Scientist: An arginine on a helix stands out among the aromatic residues at this site on UPF0102 protein DXB54_11040, from Eubacteriales.

The target is: MDNKRTIGREKEQIAAEYLCGKGYEILERNFNCRLGEIDIIAREKESNTLVFCEVKYRSSLHYGDPLEAVTPEKIRHICRAAGYYYTYKCGGKQQPCRFDCIAVYGDGSIRHVKDAFGYR

The starting nanobody, numbered sequentially rather than by an antibody scheme, is: QVQLVESGGRLVQTGGSLRLSCAASGDTSSVDAMGWFRQAPGKEREFVAAIFTDDGSAYYADSVAGRFTISRDNAKNTVALQMNSLKPEDTAIYYCAALSFGMGQSNKRYWGQGTQVTVSS

In silico complex, binder last:
């Protein structure tokens, strides 16, 4: 019964593989700074959109929207880390950007919510 | 439509201190952070420091952490950069920046005209 739960690294790998299969380029994984953390930073190739992804594990018992697990405080930390990344790593160049949430379920299935929240 | 005006750049000795100021005008309602970048001769423009306009949290490039402090004036449209323990490597044109991180269609950055800082041996 050892692998019924996706651990943090496993869920992020599943999400990264999903994104690659959907035409995204992975730019960063487990991005950390003093202001917060971002699980995956990717580029949606078709639109050239910079995408900041929060990845959540869900057991099969959870019936709600993936956003229900992302608290306002967590969203603030993601937004702070995104601001840092945009400023320091991207040079602040004008480009479309978006915040997504990806739920990885125990059976390996994915629910991807595009534009899950705005900068706040 | 954000206009930025820097002031305070001058010649200082190694180990000295200097304070830069930047005033923002125009439509600042979408500005999420203000900060400073710098460009030394023959190099790319690089990040120095920034401060979020909502709560005043600040962040710094590694090369200046502990020596430089960014702050906002109570007027909310002015930022300052206190530069201590200056080194010749800090010689550059310093640019004020206003940053919008992506409300709506796209993130944006606005620049001032720059102010020269020269640190002599």
């Amino acid at each position: 019964m050892d692998n019924k739960r996706t651990i943090g690294r496993e869920k992020e790998q599943i999400a990264a593989e999903y994104l690659c299969g959907k035409g995204y380029e992975i730019l960063e994984r487990n991005f950390n700074c003093r202001l917060g953390e971002i699980d995956i930073i990717a580029r949606e190739k078709e639109s050239n959109t910079l995408v900041f992804c929060e990845v959540k594990y869900r057991s099969s018992l959870h019936y709600g929207d993936p956003l229900e697990a992302v608290t306002p405080e967590k969203i603030r930390h993601i937004c702070r880390a995104a601001g840092y990344y945009y400023t320091y790593k991207c040079g602040g160049k004008q480009q479309p950007c978006r915040f997504d949430c990806i739920a990885v379920y125990g059976d390996g299935s994915i629910r991807h919510v595009k534009d899950a929240f705005g900068y706040r | 439509q954000v206009q930025l005006v820097e002031s305070g750049g001058r010649l200082v000795q190694t180990g000295g201190s200097l304070r830069l100021s930047c005033a923002a005008s125009g439509d600042t309602s979408s500005v999420d952070a203000m900060g400073w970048f710098r460009q030394a001769p023959g190099k790319e423009r690089e990040f120095v420091a920034a401060i979020f306009t909502d709560d005043g949290s600040a962040y710094y490039a590694d090369s200046v952490a502990g020596r430089f402090t960014i702050s906002r004036d109570n007027a909310k449209n002015t930022v300052a950069l206190q530069m201590n323990s200056l080194k010749p490597e800090d010689t550059a044109i310093y640019y004020c920046a206003a940053l919008s991180f992506g409300m709506g269609q796209s993130n944006k950055r606005y620049w001032g005209q720059g102010t020269q800082v020269t640190v002599s041996s």

Colleague: That is target R80, which forms salt bridges with binder D54 and D55. Every structure and outcome here is a model's prediction, plausible but unverified by measurement.

Scientist: Taking the best design so far as the parent each time, is predicted binding worse or better with Y59F/F101I/S106T?

Colleague: Worse. Without its hydroxyl, binder F59 loses the hydrogen bond to target T87, and the smaller I101 no longer reaches target G83. T106 gains packing on target Q94 and Q95, which apparently doesn't compensate.

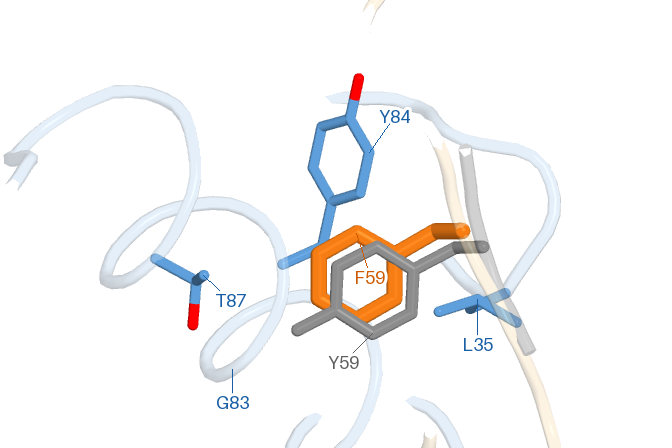
Y59F beside target L35, Y84 and T87, with old side chains gray, new ones orange and target residues blue. Each close-up shows one of several predicted models, with close polar atoms joined by dashes; only those that persist from model to model count as bonds in the text.

Scientist: How does S100Q/F101Y/M103F fare against the parent?

Colleague: Far worse in the prediction, with no reliable pose. In the parent, F101 lies against target G83, Y86 and Y119, where an added hydroxyl might not fit, but the other substitutions could also be responsible.

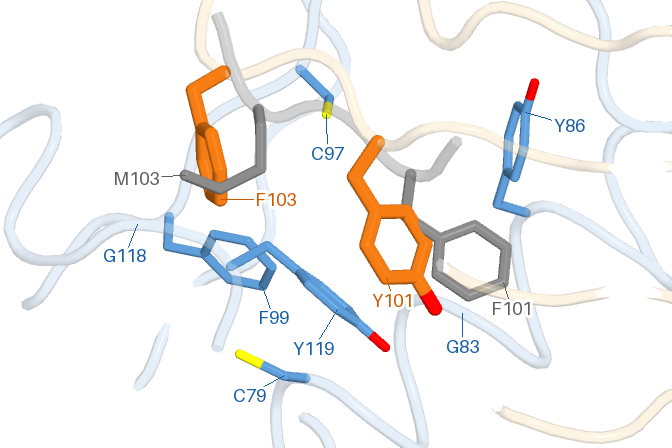
M103F/F101Y laid onto the parent's pose, near target Y86, C97 and Y119.

Scientist: Does D32G/D54E retain less predicted affinity?

Colleague: Yes, far less, and its placement is uncertain. Glycine removes the side chain touching target Y119. Glutamate keeps the charge that pairs with target R80, but its extra length may spoil the geometry.

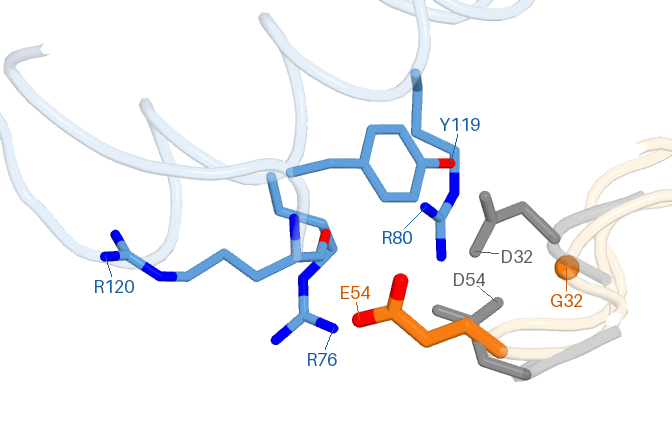
D54E/D32G laid onto the parent's pose, near target R80 and Y119.

Scientist: Which way does binding move with D55W/S106H/N107V?

Colleague: Sharply downward, the model predicts, with no convincing complex. Tryptophan cannot form D55's salt bridge to target R80, and valine lacks the amide with which N107 hydrogen-bonds to the backbone of target Q95.

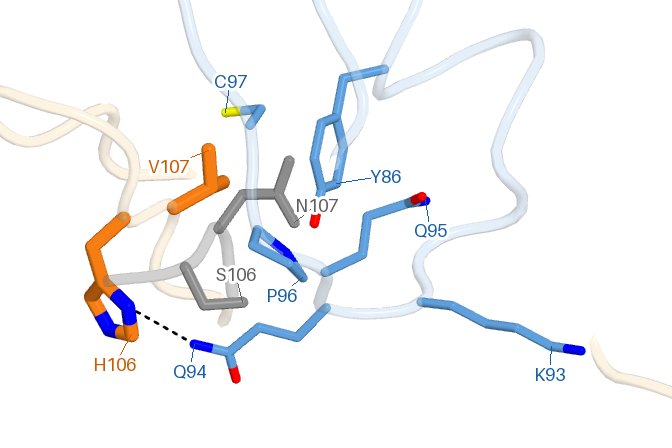
N107V/S106H near target Y86, Q95 and P96.

Scientist: I only have budget for improvements. Does D32N/S57I/Q105G qualify?

Colleague: It qualifies; predicted binding rises greatly, making this the parent. Q105 only grazes target C97, whereas G105 makes a backbone-to-backbone hydrogen bond with it. Glycine's flexibility plausibly lets CDR3 settle against that strand, and binder F101 now packs there too. N32 still touches target Y119 and I57 brushes target L35, so their share is unclear.

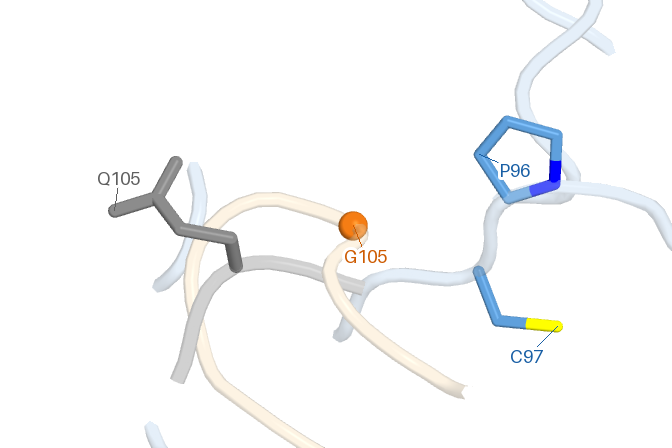
Q105G near target P96 and C97, with the old binder laid onto the new pose.

Scientist: Would I regret ordering D55Y/L99N/M103N?

Colleague: Probably; computed binding is far worse, with no trustworthy pose. The acid facing target R80 goes, and polar amides replace the greasy L99, against target Y86 and T87, and M103, against target D115 and F117.

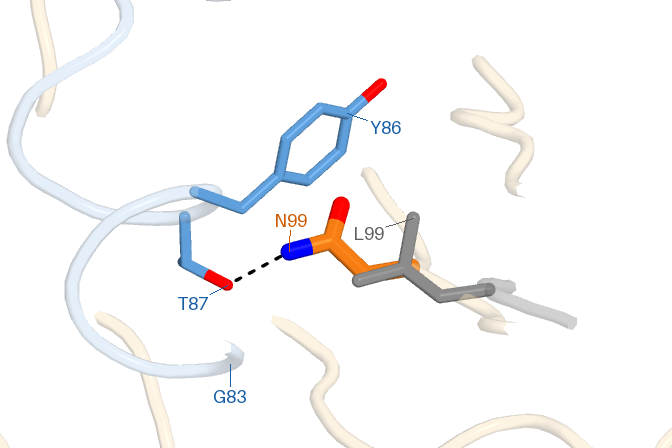
L99N near target G83, Y86 and T87.

Scientist: Is binding better or worse with F52Y/I57Y?

Colleague: Far worse as modelled, and the docking is doubtful. Binder F52 sits against target L35, R80 and Y119, with I57 also near L35. Enlarging both may crowd that patch.

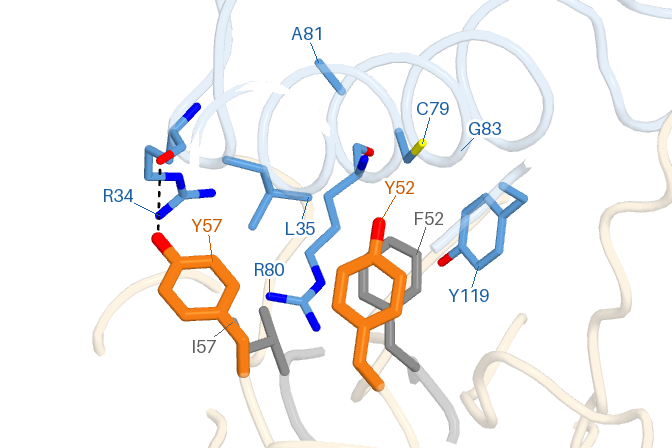
F52Y/I57Y near target L35, R80 and Y119.

Scientist: How does D55Y/F101L/G105N compare?

Colleague: It is predicted to fare far worse, without a dependable pose. Besides giving up a salt bridge to target R80, it removes the ring packed against target Y86, C97 and Y119. Asparagine may also disturb the close backbone pairing of G105 with target C97.

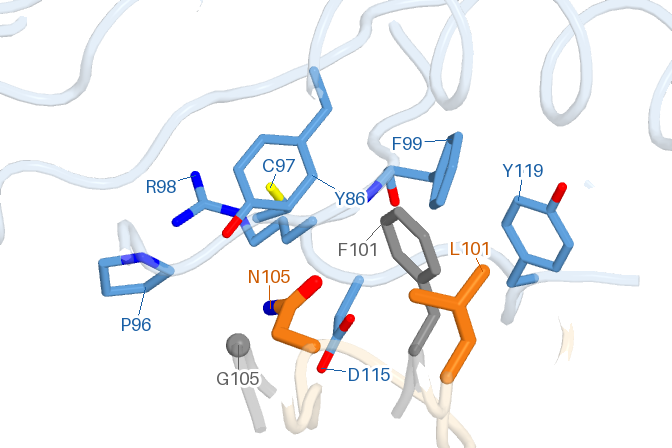
F101L/G105N laid onto the parent's pose, near target Y86, C97 and Y119.

Scientist: Does Y59V/G105V/N107S retain less affinity?

Colleague: Yes, far less is expected, and no clear pose emerges. Valine cannot reproduce Y59's hydrogen bonds to target G83 and T87. In CDR3, valine restricts the backbone at 105, and serine may be too short for N107's bonds to target Y86, Q95 and C97.

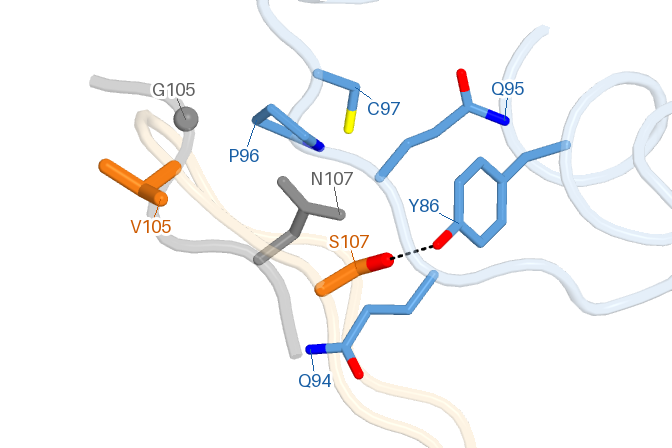
N107S/G105V near target Y86, Q95 and C97.

Scientist: What direction does binding take with N32W/Y59F?

Colleague: Steeply downward in the prediction, with the pose unresolved. F59 cannot hydrogen-bond to target G83 or T87, and tryptophan may be too bulky beside target Y119. Y59F keeps a pose in the earlier design, which casts suspicion on N32W, though the parents differ.

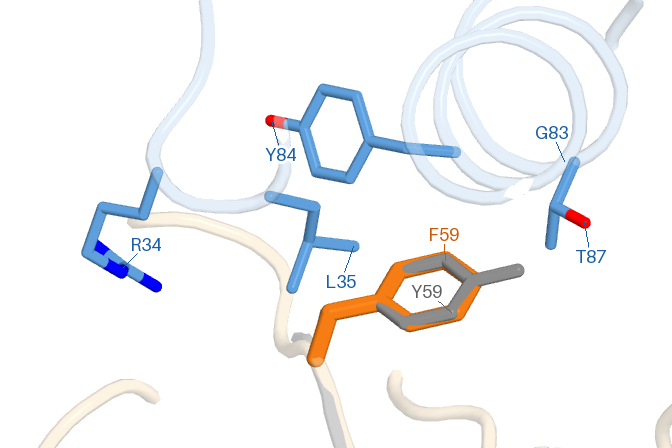
Y59F near target L35, G83, Y84 and T87.

Scientist: Does N107F/R109Y earn a place in my budget?

Colleague: It doesn't; predicted binding falls a long way. F107 packs widely, including on target G83, Y86 and Y119, and Y109 hydrogen-bonds to target T87. But the bonds from N107 and R109 to the target backbone at G91, K93, Q94, Q95 and C97 disappear. That exposed backbone seems to need polar partners more than aromatic cover.

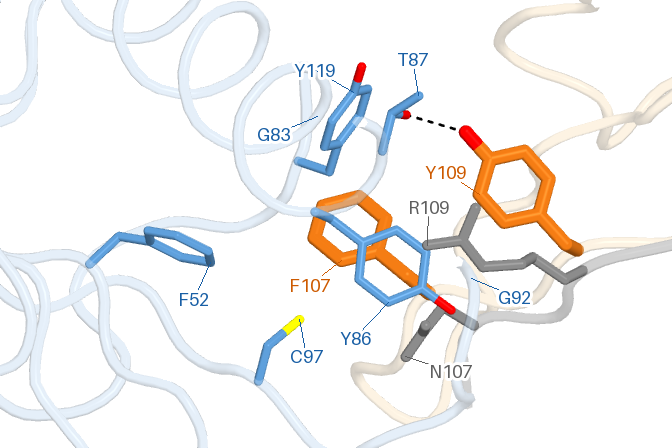
N107F/R109Y near target Y86, T87, G92 and C97, with the old binder laid onto the new pose.

Scientist: Is M103R an order I'd regret?

Colleague: No, it improves predicted binding and becomes the parent. Methionine only packs against target D115 and F117. Arginine keeps that packing, reaches target G118, and adds a salt bridge and a hydrogen bond to D115's backbone. The gain belongs to this lone substitution, probably because a long, positive side chain complements that acidic loop.

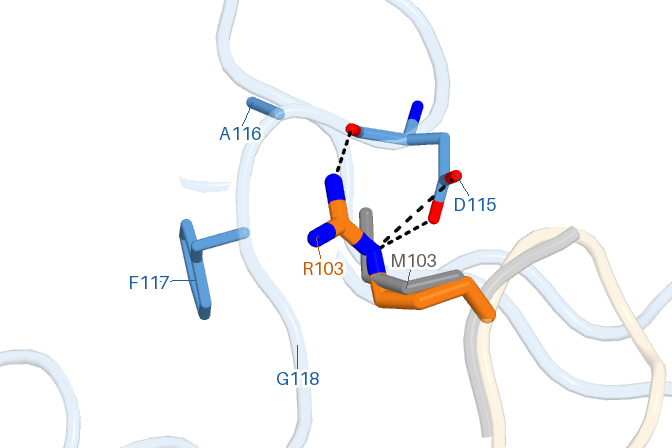
M103R near target D115, F117 and G118.

Scientist: Worse or better with I57M/Y59R/L99F?

Colleague: Far worse by prediction, and the model cannot place it reliably. Arginine replaces the ring lying on target L35, Y84 and T87, while phenylalanine may overfill L99's space by target Y86. I57 has little contact to lose.

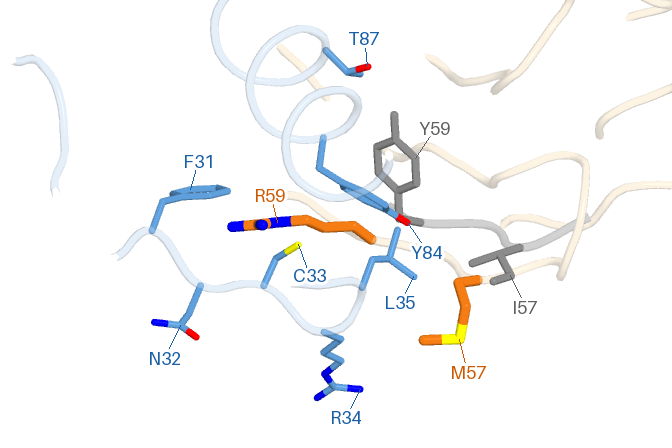
Y59R/I57M near target R34, L35, Y84 and T87.

Scientist: How does L99I/N107T fare?

Colleague: About equally in the model, so the parent stays. I99 keeps its contact with target Y86 but loses T87. T107 drops the hydrogen bonds to target Y86 and Q95 while keeping those to Q94 and C97, which may be enough to hold the loop.

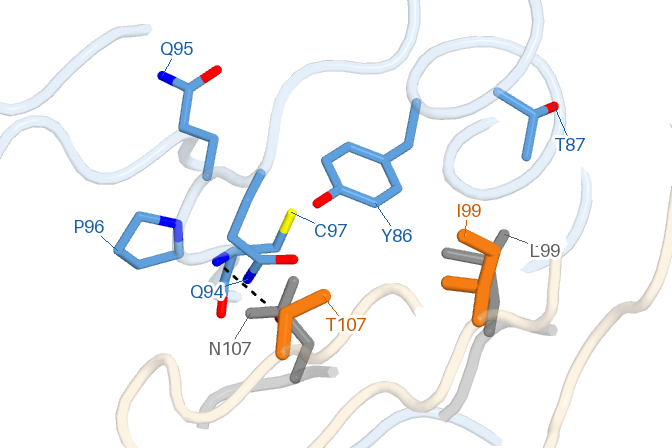
N107T/L99I near target Y86, T87, Q94 and C97.

Scientist: Does K108I retain less affinity than the parent?

Colleague: Yes, it is predicted to retain less. Lysine only skims target Q94 and isoleucine makes no lasting contact, so direct contacts explain little. The effect may be indirect: binder R103 loses packing on target D115, and N107 loses its hold on target Q94 and P96.

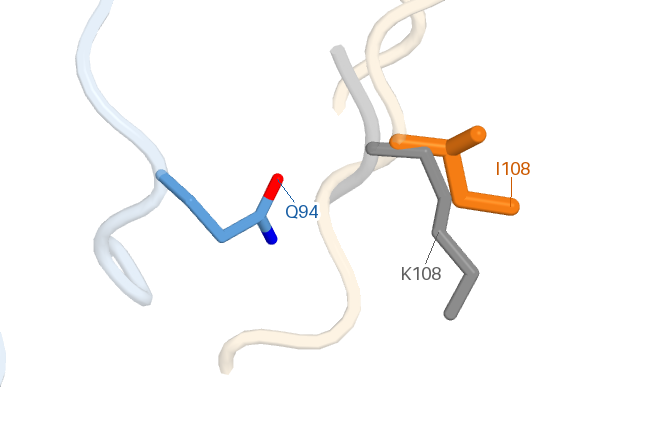
K108I beside target Q94.

Scientist: Which way does S29D/A33I move binding?

Colleague: Upward; predicted binding improves, and this becomes the parent. Isoleucine reaches target G83, which alanine does not, plausibly filling the room that glycine leaves on the helix. Neither serine nor aspartate at 29 makes steady contact, though an indirect contribution remains possible.

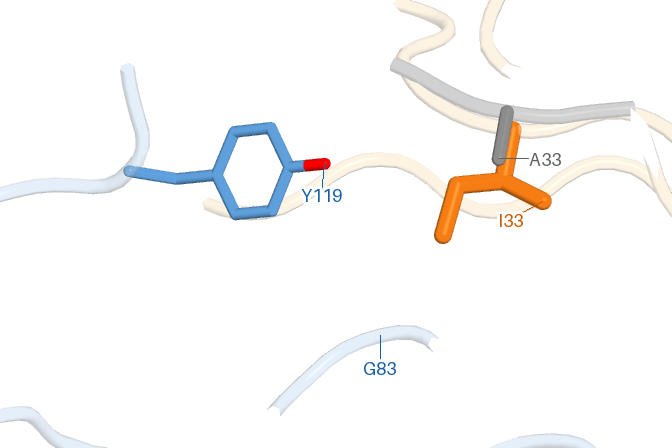
A33I near target G83 and Y119.

Scientist: Does D55A/L99T/R103W qualify for my budget?

Colleague: It doesn't; predicted binding goes down. A55 gives up the salt bridge to target R80, and T99 loses contact with target T87. W103 still covers target D115, F117 and G118, but without arginine's salt bridge or hydrogen bond. Packing alone apparently cannot replace the charge pairing.

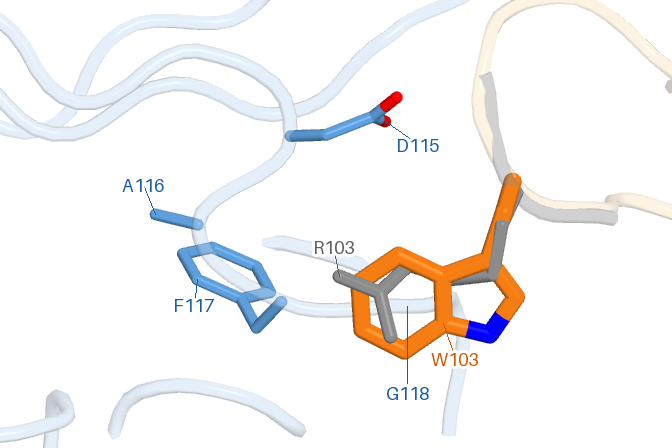
R103W near target D115, F117 and G118.

Scientist: Which design is best overall?

Colleague: The one carrying S29D/D32N/A33I/S57I/M103R/Q105G. It is predicted to bind far better than the start, with a confidently modelled interface.

Its sequence is: QVQLVESGGRLVQTGGSLRLSCAASGDTDSVNIMGWFRQAPGKEREFVAAIFTDDGIAYYADSVAGRFTISRDNAKNTVALQMNSLKPEDTAIYYCAALSFGRGGSNKRYWGQGTQVTVSS

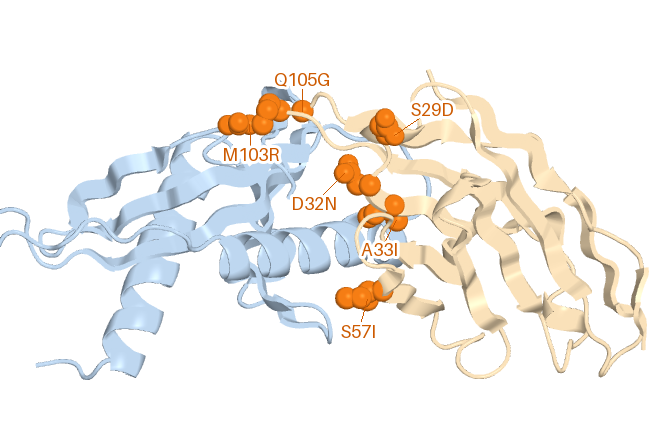
The whole final complex, with the target pale blue, the binder pale orange and side chains that differ from the start as orange spheres.

Scientist: So what does this target want from a binder?

Colleague: The predictions favor opposite charges facing its own: binder D54 and D55 at target R80, and binder R103 at target D115. Along the target helix they favor hydrophobic packing from binder I33, F47, F52, L99 and F101, plus Y59 with its hydrogen-bonding hydroxyl. Against the target stretch from G91 to C97, they favor a flexible G105, a small polar residue at 107, asparagine or perhaps threonine, and R109 to bond with the backbone.

They disfavor removing those charges, swapping the polar residues at 107 and 109 for aromatics, and replacing K108 with isoleucine. Extra bulk at binder 32, 52 or 105 also looks risky, though that evidence comes only from combined substitutions.